The starting design is an 86-residue minibinder of three helices, set against a STAS-like domain-containing protein from Methylovulum psychrotolerans.

Target: MNDTNSEFFYAGGSDLASRVSARDLRGQVEQAVMQGKRAVIELSNVISMSESYADELFAVLVAHYGLEWFANNIQLRHQSPHAPHVLLSIATAIRRRLENQDSHEVKATIDGLIAAKKYANAHPVHPQ

Starting design: SEEEEKEEVEKEIEEVEEKLFEFLEKYKDLKSKRARALLLILAVLFQIVKSAKGDVENAKQHIKFFKEQFEEIKKELEKEAEKEKQ

Predicted complex (target, then binder):
């Protein structure tokens, strides 16, 4: 199935720190995905992102909907020299929520990813 | 050409995925909470790369970032693995 519909979302500034703003944007992202769209979050204007903002927008999405949902529905676009810093803030927020999850759930997720990859390798889809 | 560049990026994403899953398989049985979270964050970082697949410039940037993070997390996981042997 193709990626057919994307909706672009823009953060409201270059230095993102407000949980209220992050929550509002997350709600818009959630609504777009419920409508069958892929959310492209444009971050190229962003210089810095607090861990609390990254948590409220991105880490909550992963916690609520899971990793597969996040990977299928969210794209992060950042094409500036600040990209490594911003992406690290996002990854750190997600990591911290995952580190605080029940370790049995984390292991089950890891085992499931490995099993799905093994299945895909054994059943490749190859256009002829 | 543009089509060749897209194919090279997609091939590089596949190579990174294989290395990631070799690494996950190697360390899947570590028991510490930290080791498991490090494995999962690597999977999350790769999904950021994968989500940019059709966007050549975005994907190149995310591949570079992923490779840098993979090396850092690999070092941390190797330390965690050594701790569990003790």
């Amino acid at each position: 199935m193709n990626d057919t519909n994307s909706e672009f979302f823009y953060a409201g500034g270059s230095d993102l720190a407000s949980r209220v703003s992050a929550r509002d944007l997350r709600g818009q992202v959630e609504q777009a995905v419920m409508q069958g769209k892929r959310a492209v979050i444009e971050l190229s204007n962003v210089i810095s992102m607090s861990e609390s903002y990254a948590d409220e927008l991105f880490a909550v999405l992963v916690a609520h909907y899971g990793l597969e949902w996040f990977a299928n529905n969210i794209q992060l676009r950042h094409q500036s020299p600040h990209a490594p810093h911003v992406l690290l803030s996002i990854a750190t927020a997600i990591r911290r929520r995952l580190e605080n999850q029940d370790s049995h759930e984390v292991k089950a997720t890891i085992d499931g990813l490995i099993a799905a990859k093994k299945y895909a390798n054994a059943h490749p889809v190859h256009p002829q | 050409s543009e089509e060749e560049e897209k194919e090279e990026v997609e091939k590089e994403i596949e190579e990174v995925e294989e290395k990631l899953f070799e690494f996950l398989e190697k360390y899947k049985d570590l028991k510490s909470k930290r080791a498991r979270a490090l494995l999962l964050i690597l999977a999350v970082l790769f999904q950021i790369v994968k989500s940019a697949k059709g966007d050549v410039e975005n994907a190149k940037q995310h591949i570079k970032f992923f490779k840098e993070q993979f090396e850092e997390i690999k070092k941390e996981l190797e330390k965690e693995a050594e701790k569990e042997k003790q």

The binder's second helix lies along a largely hydrophobic surface that includes target L67, I94, L98 and V106. Its first helix meets target I114, K117 and K118, while its third covers the region from target L76 to L88. All structures and binding outcomes here are computed from modelled interfaces, not measured.

## Mutant 1: F46Y

Binder F46, in the second helix, makes no lasting contact with the target. The predicted effect of F46Y is to strengthen binding. The tyrosine finds no steady partner either, and binder E18 loses its salt bridge to target K117, so the contacts do not explain the gain. This mutant becomes the running best.

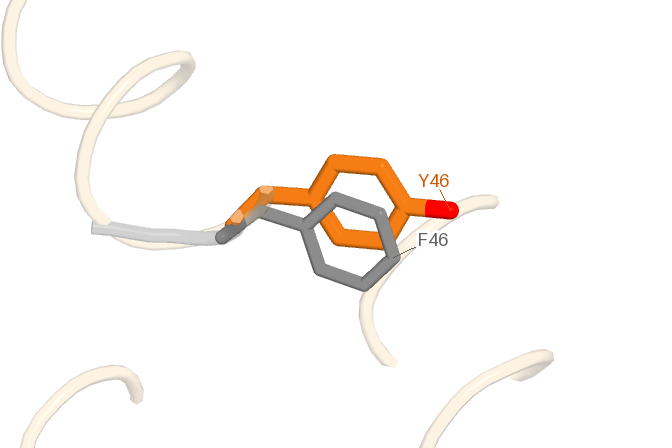
F46Y, with the old side chain gray and the new one orange; target residues, blue in close-ups, are too distant to appear here. The close-ups each come from a single predicted structure, whose polar contacts are dashed; a bond that most other predictions lack is treated as absent in the text.

## Mutant 2: K28D/S32Q/L45D

Binder loop residue K28 forms a backbone hydrogen bond with target K107 and rests on I114. Binder S32 has no steady partner, and L45 grazes target A91. With K28D/S32Q/L45D, the design is predicted to bind far worse. D28 only brushes target K107, and D45 puts a charge beside nonpolar target A91. Either could be costly, and the changes are dropped.

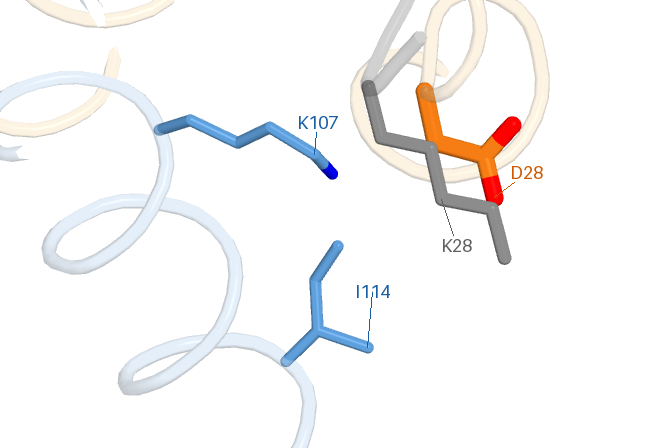
K28D beside target K107 and I114.

## Mutant 3: K33P/I41T/H62Y

Binder K33 touches target S103, I41 lies against target I94 and R95, and H62 meets target L87 and hydrogen-bonds to the L76 backbone. Relative to the running best, K33P/I41T/H62Y strengthens the modelled association. These contacts persist, and Y62 adds a hydrogen bond to the backbone of target H78. Tyrosine's longer reach may help, as may proline's rigidity near the start of a helix, but neither is tested alone. All three changes carry forward.

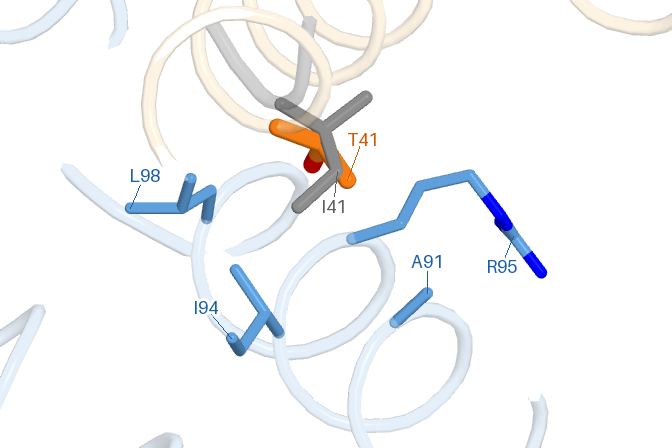
I41T among target A91, I94, R95 and L98.

## Mutant 4: S32L/A37E/Y62I

Binder S32 lacks a steady contact, A37 sits against target L98 and E99, and Y62 bonds to the target backbone at L76 and H78. The expectation is that S32L/A37E/Y62I greatly weakens binding. L32 remains unengaged, E37 brings a negative charge near target E99, and I62 cannot make the tyrosine's hydrogen bonds. Repulsion and lost bonding are both plausible causes. The running best stands.

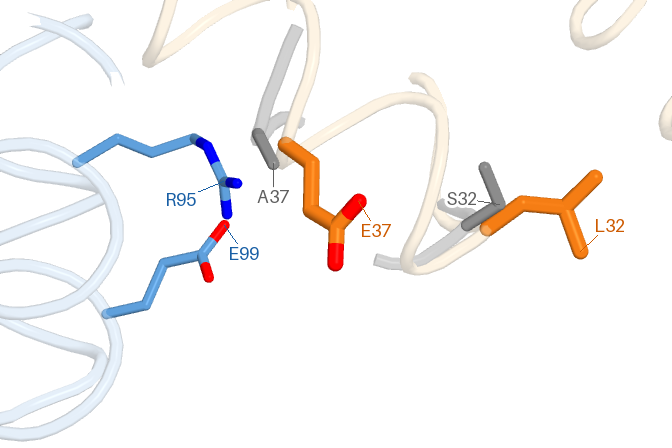
A37E and S32L with target R95 and E99, the old binder laid onto the new pose.

## Mutant 5: R36V/D55E/N58H

Binder R36 hydrogen-bonds to target S103 and lies along V106 and K107. Binder D55 pairs with target R77 and Q79, and N58 bonds to the target H78 backbone. Once R36V/D55E/N58H is introduced, the computed interaction weakens sharply. V36 retains only target V106, E55 makes glancing contacts, and H58 rests on target R77 and Q79. Losing polar bonds at both sites probably matters, and nothing is kept.

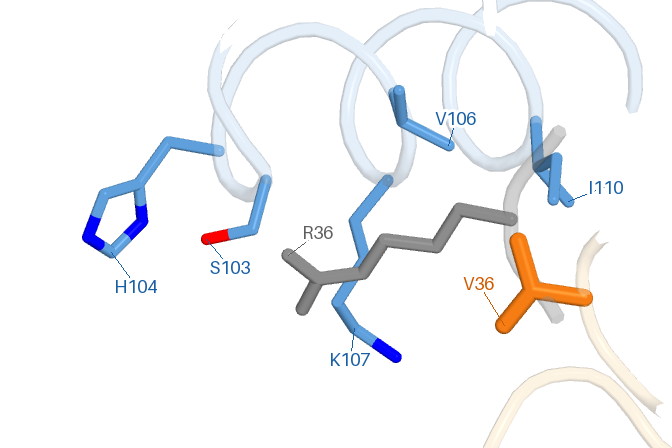
R36V with target S103, H104, V106, K107 and I110.

## Mutant 6: D29A/V44F/L45K

Binder D29 forms a salt bridge with target K107, V44 nestles among target V62, L67, F70 and I94, and L45 covers target A91. What D29A/V44F/L45K does to predicted binding is weaken it greatly. The salt bridge disappears, F44 trades target V62 for A91, and K45 scarcely reaches that alanine. This hydrophobic patch may tolerate extra bulk or charge poorly. The changes are discarded.

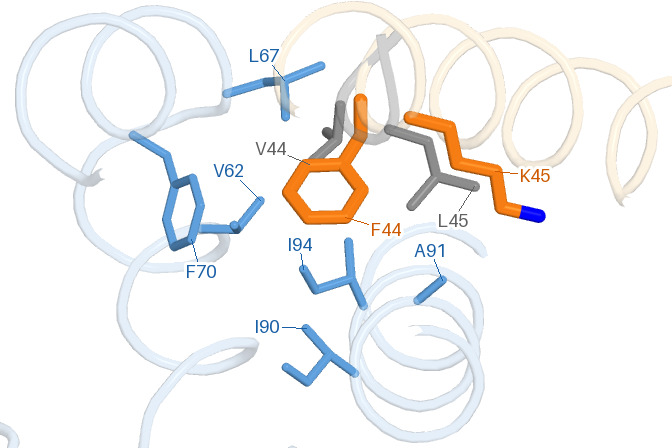
V44F and L45K with target V62, L67, F70, I90, A91 and I94.

## Mutant 7: E25P/R36W/F65D

Binder E25 pairs with target K118, R36 bonds to target S103, and F65 covers target P84, L87 and L88. As for E25P/R36W/F65D, the binder ends up with far lower predicted affinity. P25 and W36 find nonpolar contacts but lose those polar bonds, while D65 only skims the patch the ring covered. Aspartate likely suits that surface badly, and proline may disturb the first helix. None is retained.

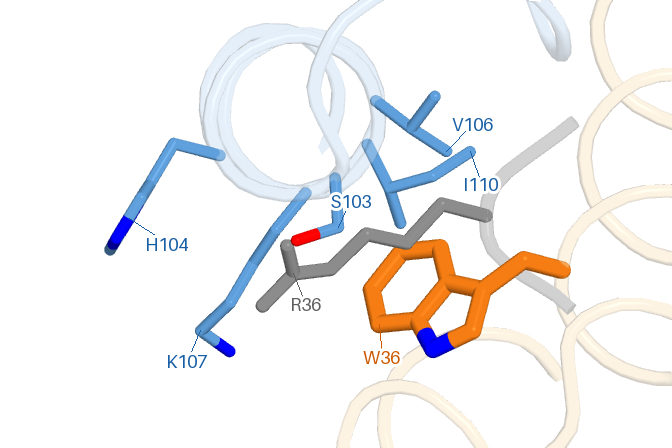
R36W with target S103, H104, V106, K107 and I110.

## Mutant 8: E25Q/L39F/S51N

Binder E25 has its salt bridge to target K118, L39 touches target I110, and S51 grazes target R38, Q75 and L76. Relative to the running best, E25Q/L39F/S51N makes the modelled association much weaker. Neutral Q25 loses the bridge, F39 still meets target I110, and N51 makes only faint contacts. Binder K28 also loses its bond to target K107, suggesting a looser hold around the first helix. The mutant is set aside.

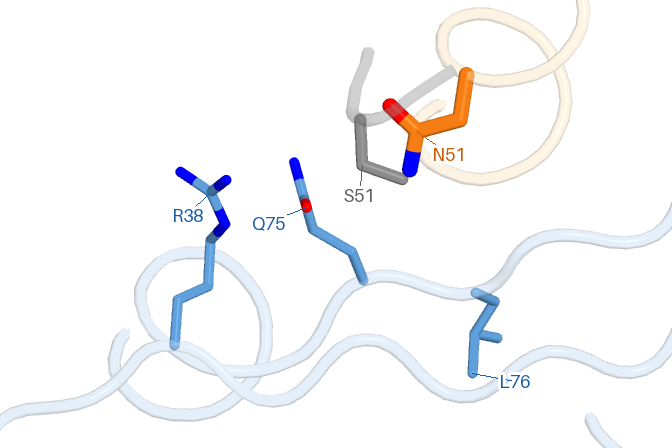
S51N near target R38, Q75 and L76.

## Mutant 9: E25P/R36L/L40S

Binder E25 and R36 bond to target K118 and S103 respectively, while L40 fits against target L98, V106 and T109. The prediction is that E25P/R36L/L40S weakens binding severely. Both polar bonds vanish, and S40 hardly reaches the target. Serine is probably too small and polar to replace leucine here, though the other changes may share the cost. The running best is unchanged.

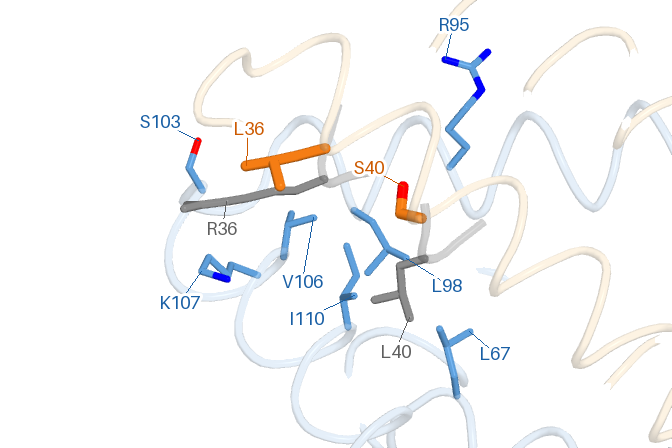
R36L and L40S with target L67, R95, L98, S103, V106, K107 and I110.

## Mutant 10: R34Y/R36D/S51V

Binder R34 forms a salt bridge with target E99, R36 bonds to target S103, and S51 makes only light contacts. Once R34Y/R36D/S51V is introduced, the predicted interaction becomes far weaker. Y34 has no steady partner, D36 exchanges the arginine's contacts for a salt bridge to target K107, and V51 meets target A71. The new contacts apparently cannot repay the lost ones, and the changes are dropped.

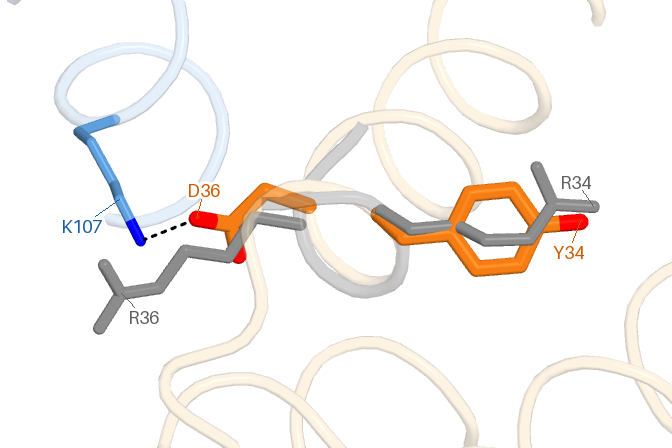
R36D and R34Y with target K107, the old binder laid onto the new pose.

## Mutant 11: K28H

Binder K28 has a backbone hydrogen bond to target K107, rests on I114 and lies near the like charge of K118. What K28H does to predicted binding is leave it about as it is. Histidine keeps the bond and the packing without the like-charge pairing, which suggests that the lysine's charge matters little. The running best retains K28.

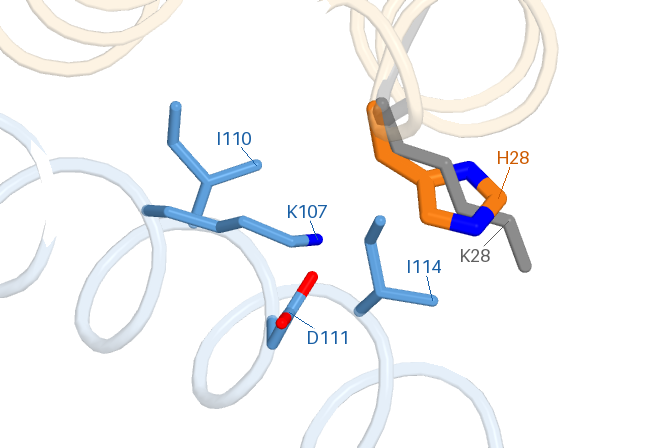
K28H with target K107, I110, D111 and I114.

## Mutant 12: S32L/L45F/I48V

Binder S32 has no lasting contact, L45 lies on target A91, and I48 meets target F70. As for S32L/L45F/I48V, the design is expected to bind far worse. L32 gains nothing, F45 stays on target A91, and the shorter V48 loses target F70. Binder V44 also parts from target V62, so the central helix may fit less snugly. Nothing carries forward.

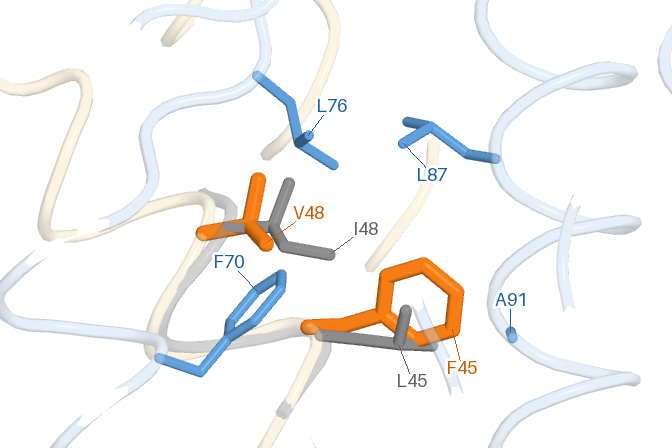
I48V and L45F with target F70, L76, L87 and A91.

## Mutant 13: R36H/S51N/N58E

Binder R36 bonds to target S103, S51 brushes target R38, Q75 and L76, and N58 bonds to the target H78 backbone. Relative to the running best, R36H/S51N/N58E strengthens the computed association. H36 and E58 preserve those hydrogen bonds, and E58 lies along target R77 to Q79, although binder D55 loses its salt bridge to R77. N51 now bonds to the backbone of target A71 and I74 and forms a backbone hydrogen bond with Q75.

These new bonds plausibly help, but the same asparagine did not form them in mutant 8, so its value seems to depend on its surroundings. All three changes enter the running best.

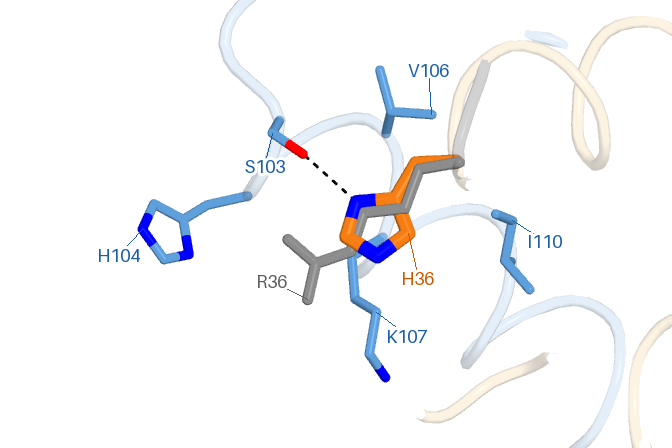
R36H with target S103, H104, V106, K107 and I110.

## Mutant 14: L38Y/L40T/Q69W

Binder L38 leans on target R95, L40 contacts target L67, L98, V106 and T109, and Q69 grazes target L88. The expectation is that L38Y/L40T/Q69W greatly weakens binding. Y38 gains a hydrogen bond to target R95 and W69 reaches target A91, but T40 holds only target L98. As with serine earlier, a small polar residue at binder position 40 probably sacrifices too much packing. The changes are discarded.

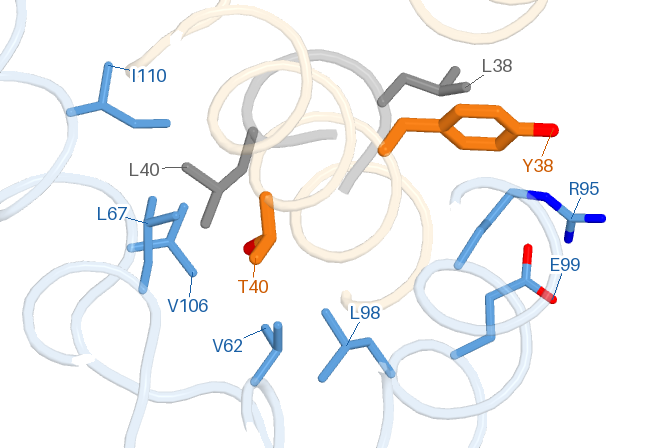
L40T and L38Y with target V62, L67, R95, L98, E99, V106 and I110.

## Mutant 15: K31R/A37L/E58Q

Binder K31 has no steady partner, A37 sits against target L98 and E99, and E58 follows target R77 to Q79. Once K31R/A37L/E58Q is introduced, the predicted interaction weakens drastically. The binder cannot be placed reliably, so there are no new contacts to interpret. Crowding at binder position 37 would fit the earlier mutant containing A37E, but remains conjecture. The running best stands.

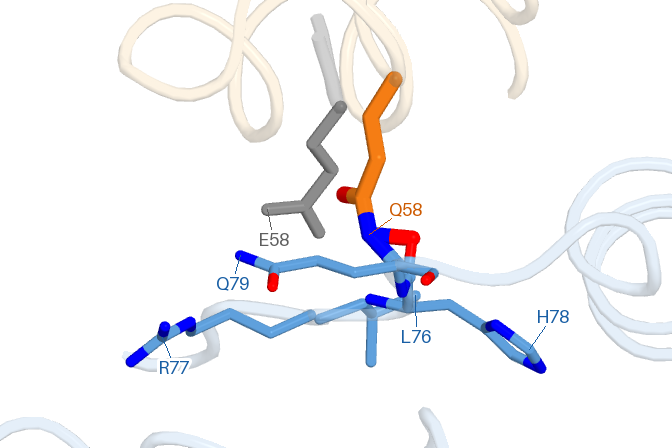
E58Q with target L76, R77, H78 and Q79.

## Mutant 16: P33R

Binder P33 rests on target S103. The predicted effect of P33R is to weaken binding greatly. R33 hydrogen-bonds to the backbone of target E99 and Q101, yet binder R34 no longer lies against E99, and binder Q61 leaves target P84. Proline may help position the start of the helix in a way that extra bonds cannot replace. P33 stays.

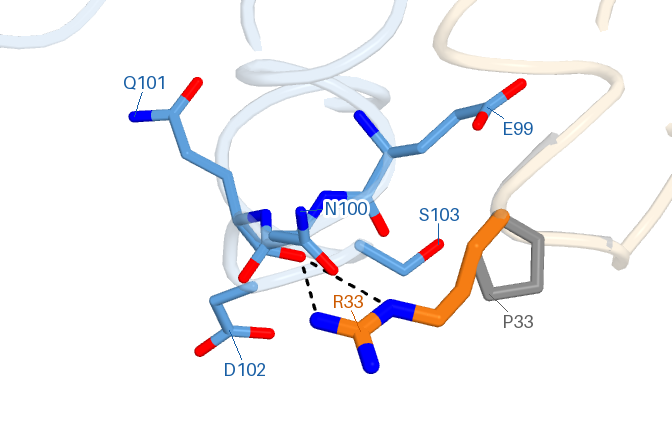
P33R with target E99, N100, Q101, D102 and S103.

## Mutant 17: R34L

Binder R34 forms a salt bridge with target E99 while lying near the like charge of target R95. With R34L, the binder ends up with far lower predicted affinity. Leucine only brushes both residues, and some packing is lost elsewhere. The attraction to E99 therefore seems to outweigh any repulsion from R95, and R34 is kept.

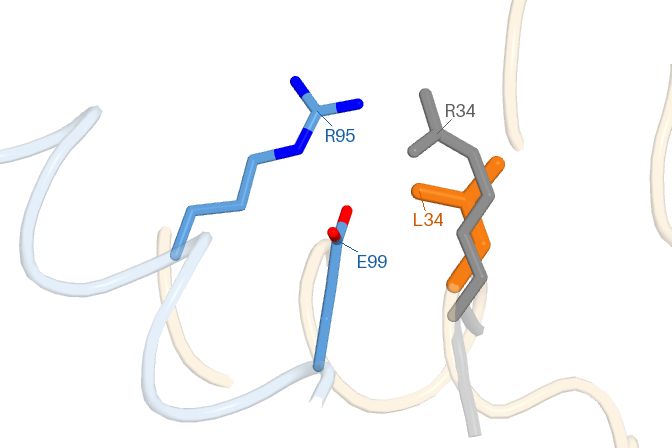
R34L beside target R95 and E99.

## The resulting design and what the target favors

The overall best is mutant 13, which carries K33P/R36H/I41T/F46Y/S51N/N58E/H62Y. It is predicted to bind far better than the starting design, and its interface is modelled with confidence.

Final design: SEEEEKEEVEKEIEEVEEKLFEFLEKYKDLKSPRAHALLLTLAVLYQIVKNAKGDVEEAKQYIKFFKEQFEEIKKELEKEAEKEKQ

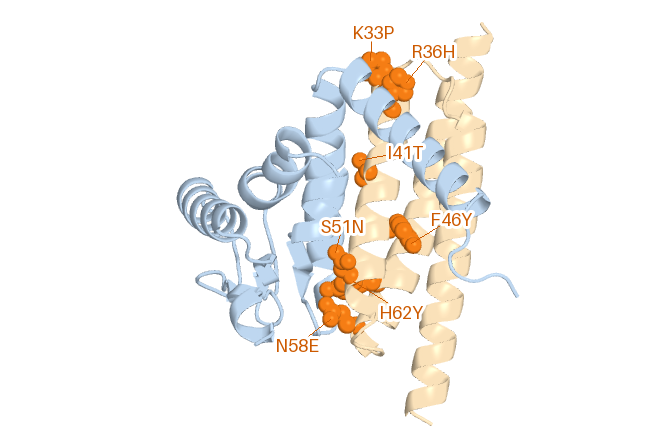
The final complex, with the target pale blue, the binder pale orange and side chains that differ from the start as orange spheres.

The predictions favor a closely fitted aliphatic face on the binder's second helix: L40, V44, L45 and I48 against target V62, L67, F70, A91, L98 and V106, with a small alanine at binder position 37. Aromatic rings flank this face, with F65 on target P84, L87 and L88, and the untested F21 on target L113, I114 and K117.

Around this core, they favor well-matched polar groups. Binder R34 and E25 oppose the charges of target E99 and K118, H36 hydrogen-bonds to target S103, and N51, E58 and Y62 engage the target backbone between A71 and H78. Single changes support proline over arginine at binder position 33, arginine over leucine at 34, and tyrosine over phenylalanine at 46. The other preferences are inferred from combined changes and are less certain.

The predictions disfavor charges on the hydrophobic patches, small polar residues at binder position 40, added bulk at 37 or 44, and replacements at 36 that give up the bond to target S103. New contacts often fail to make up for the fit they displace.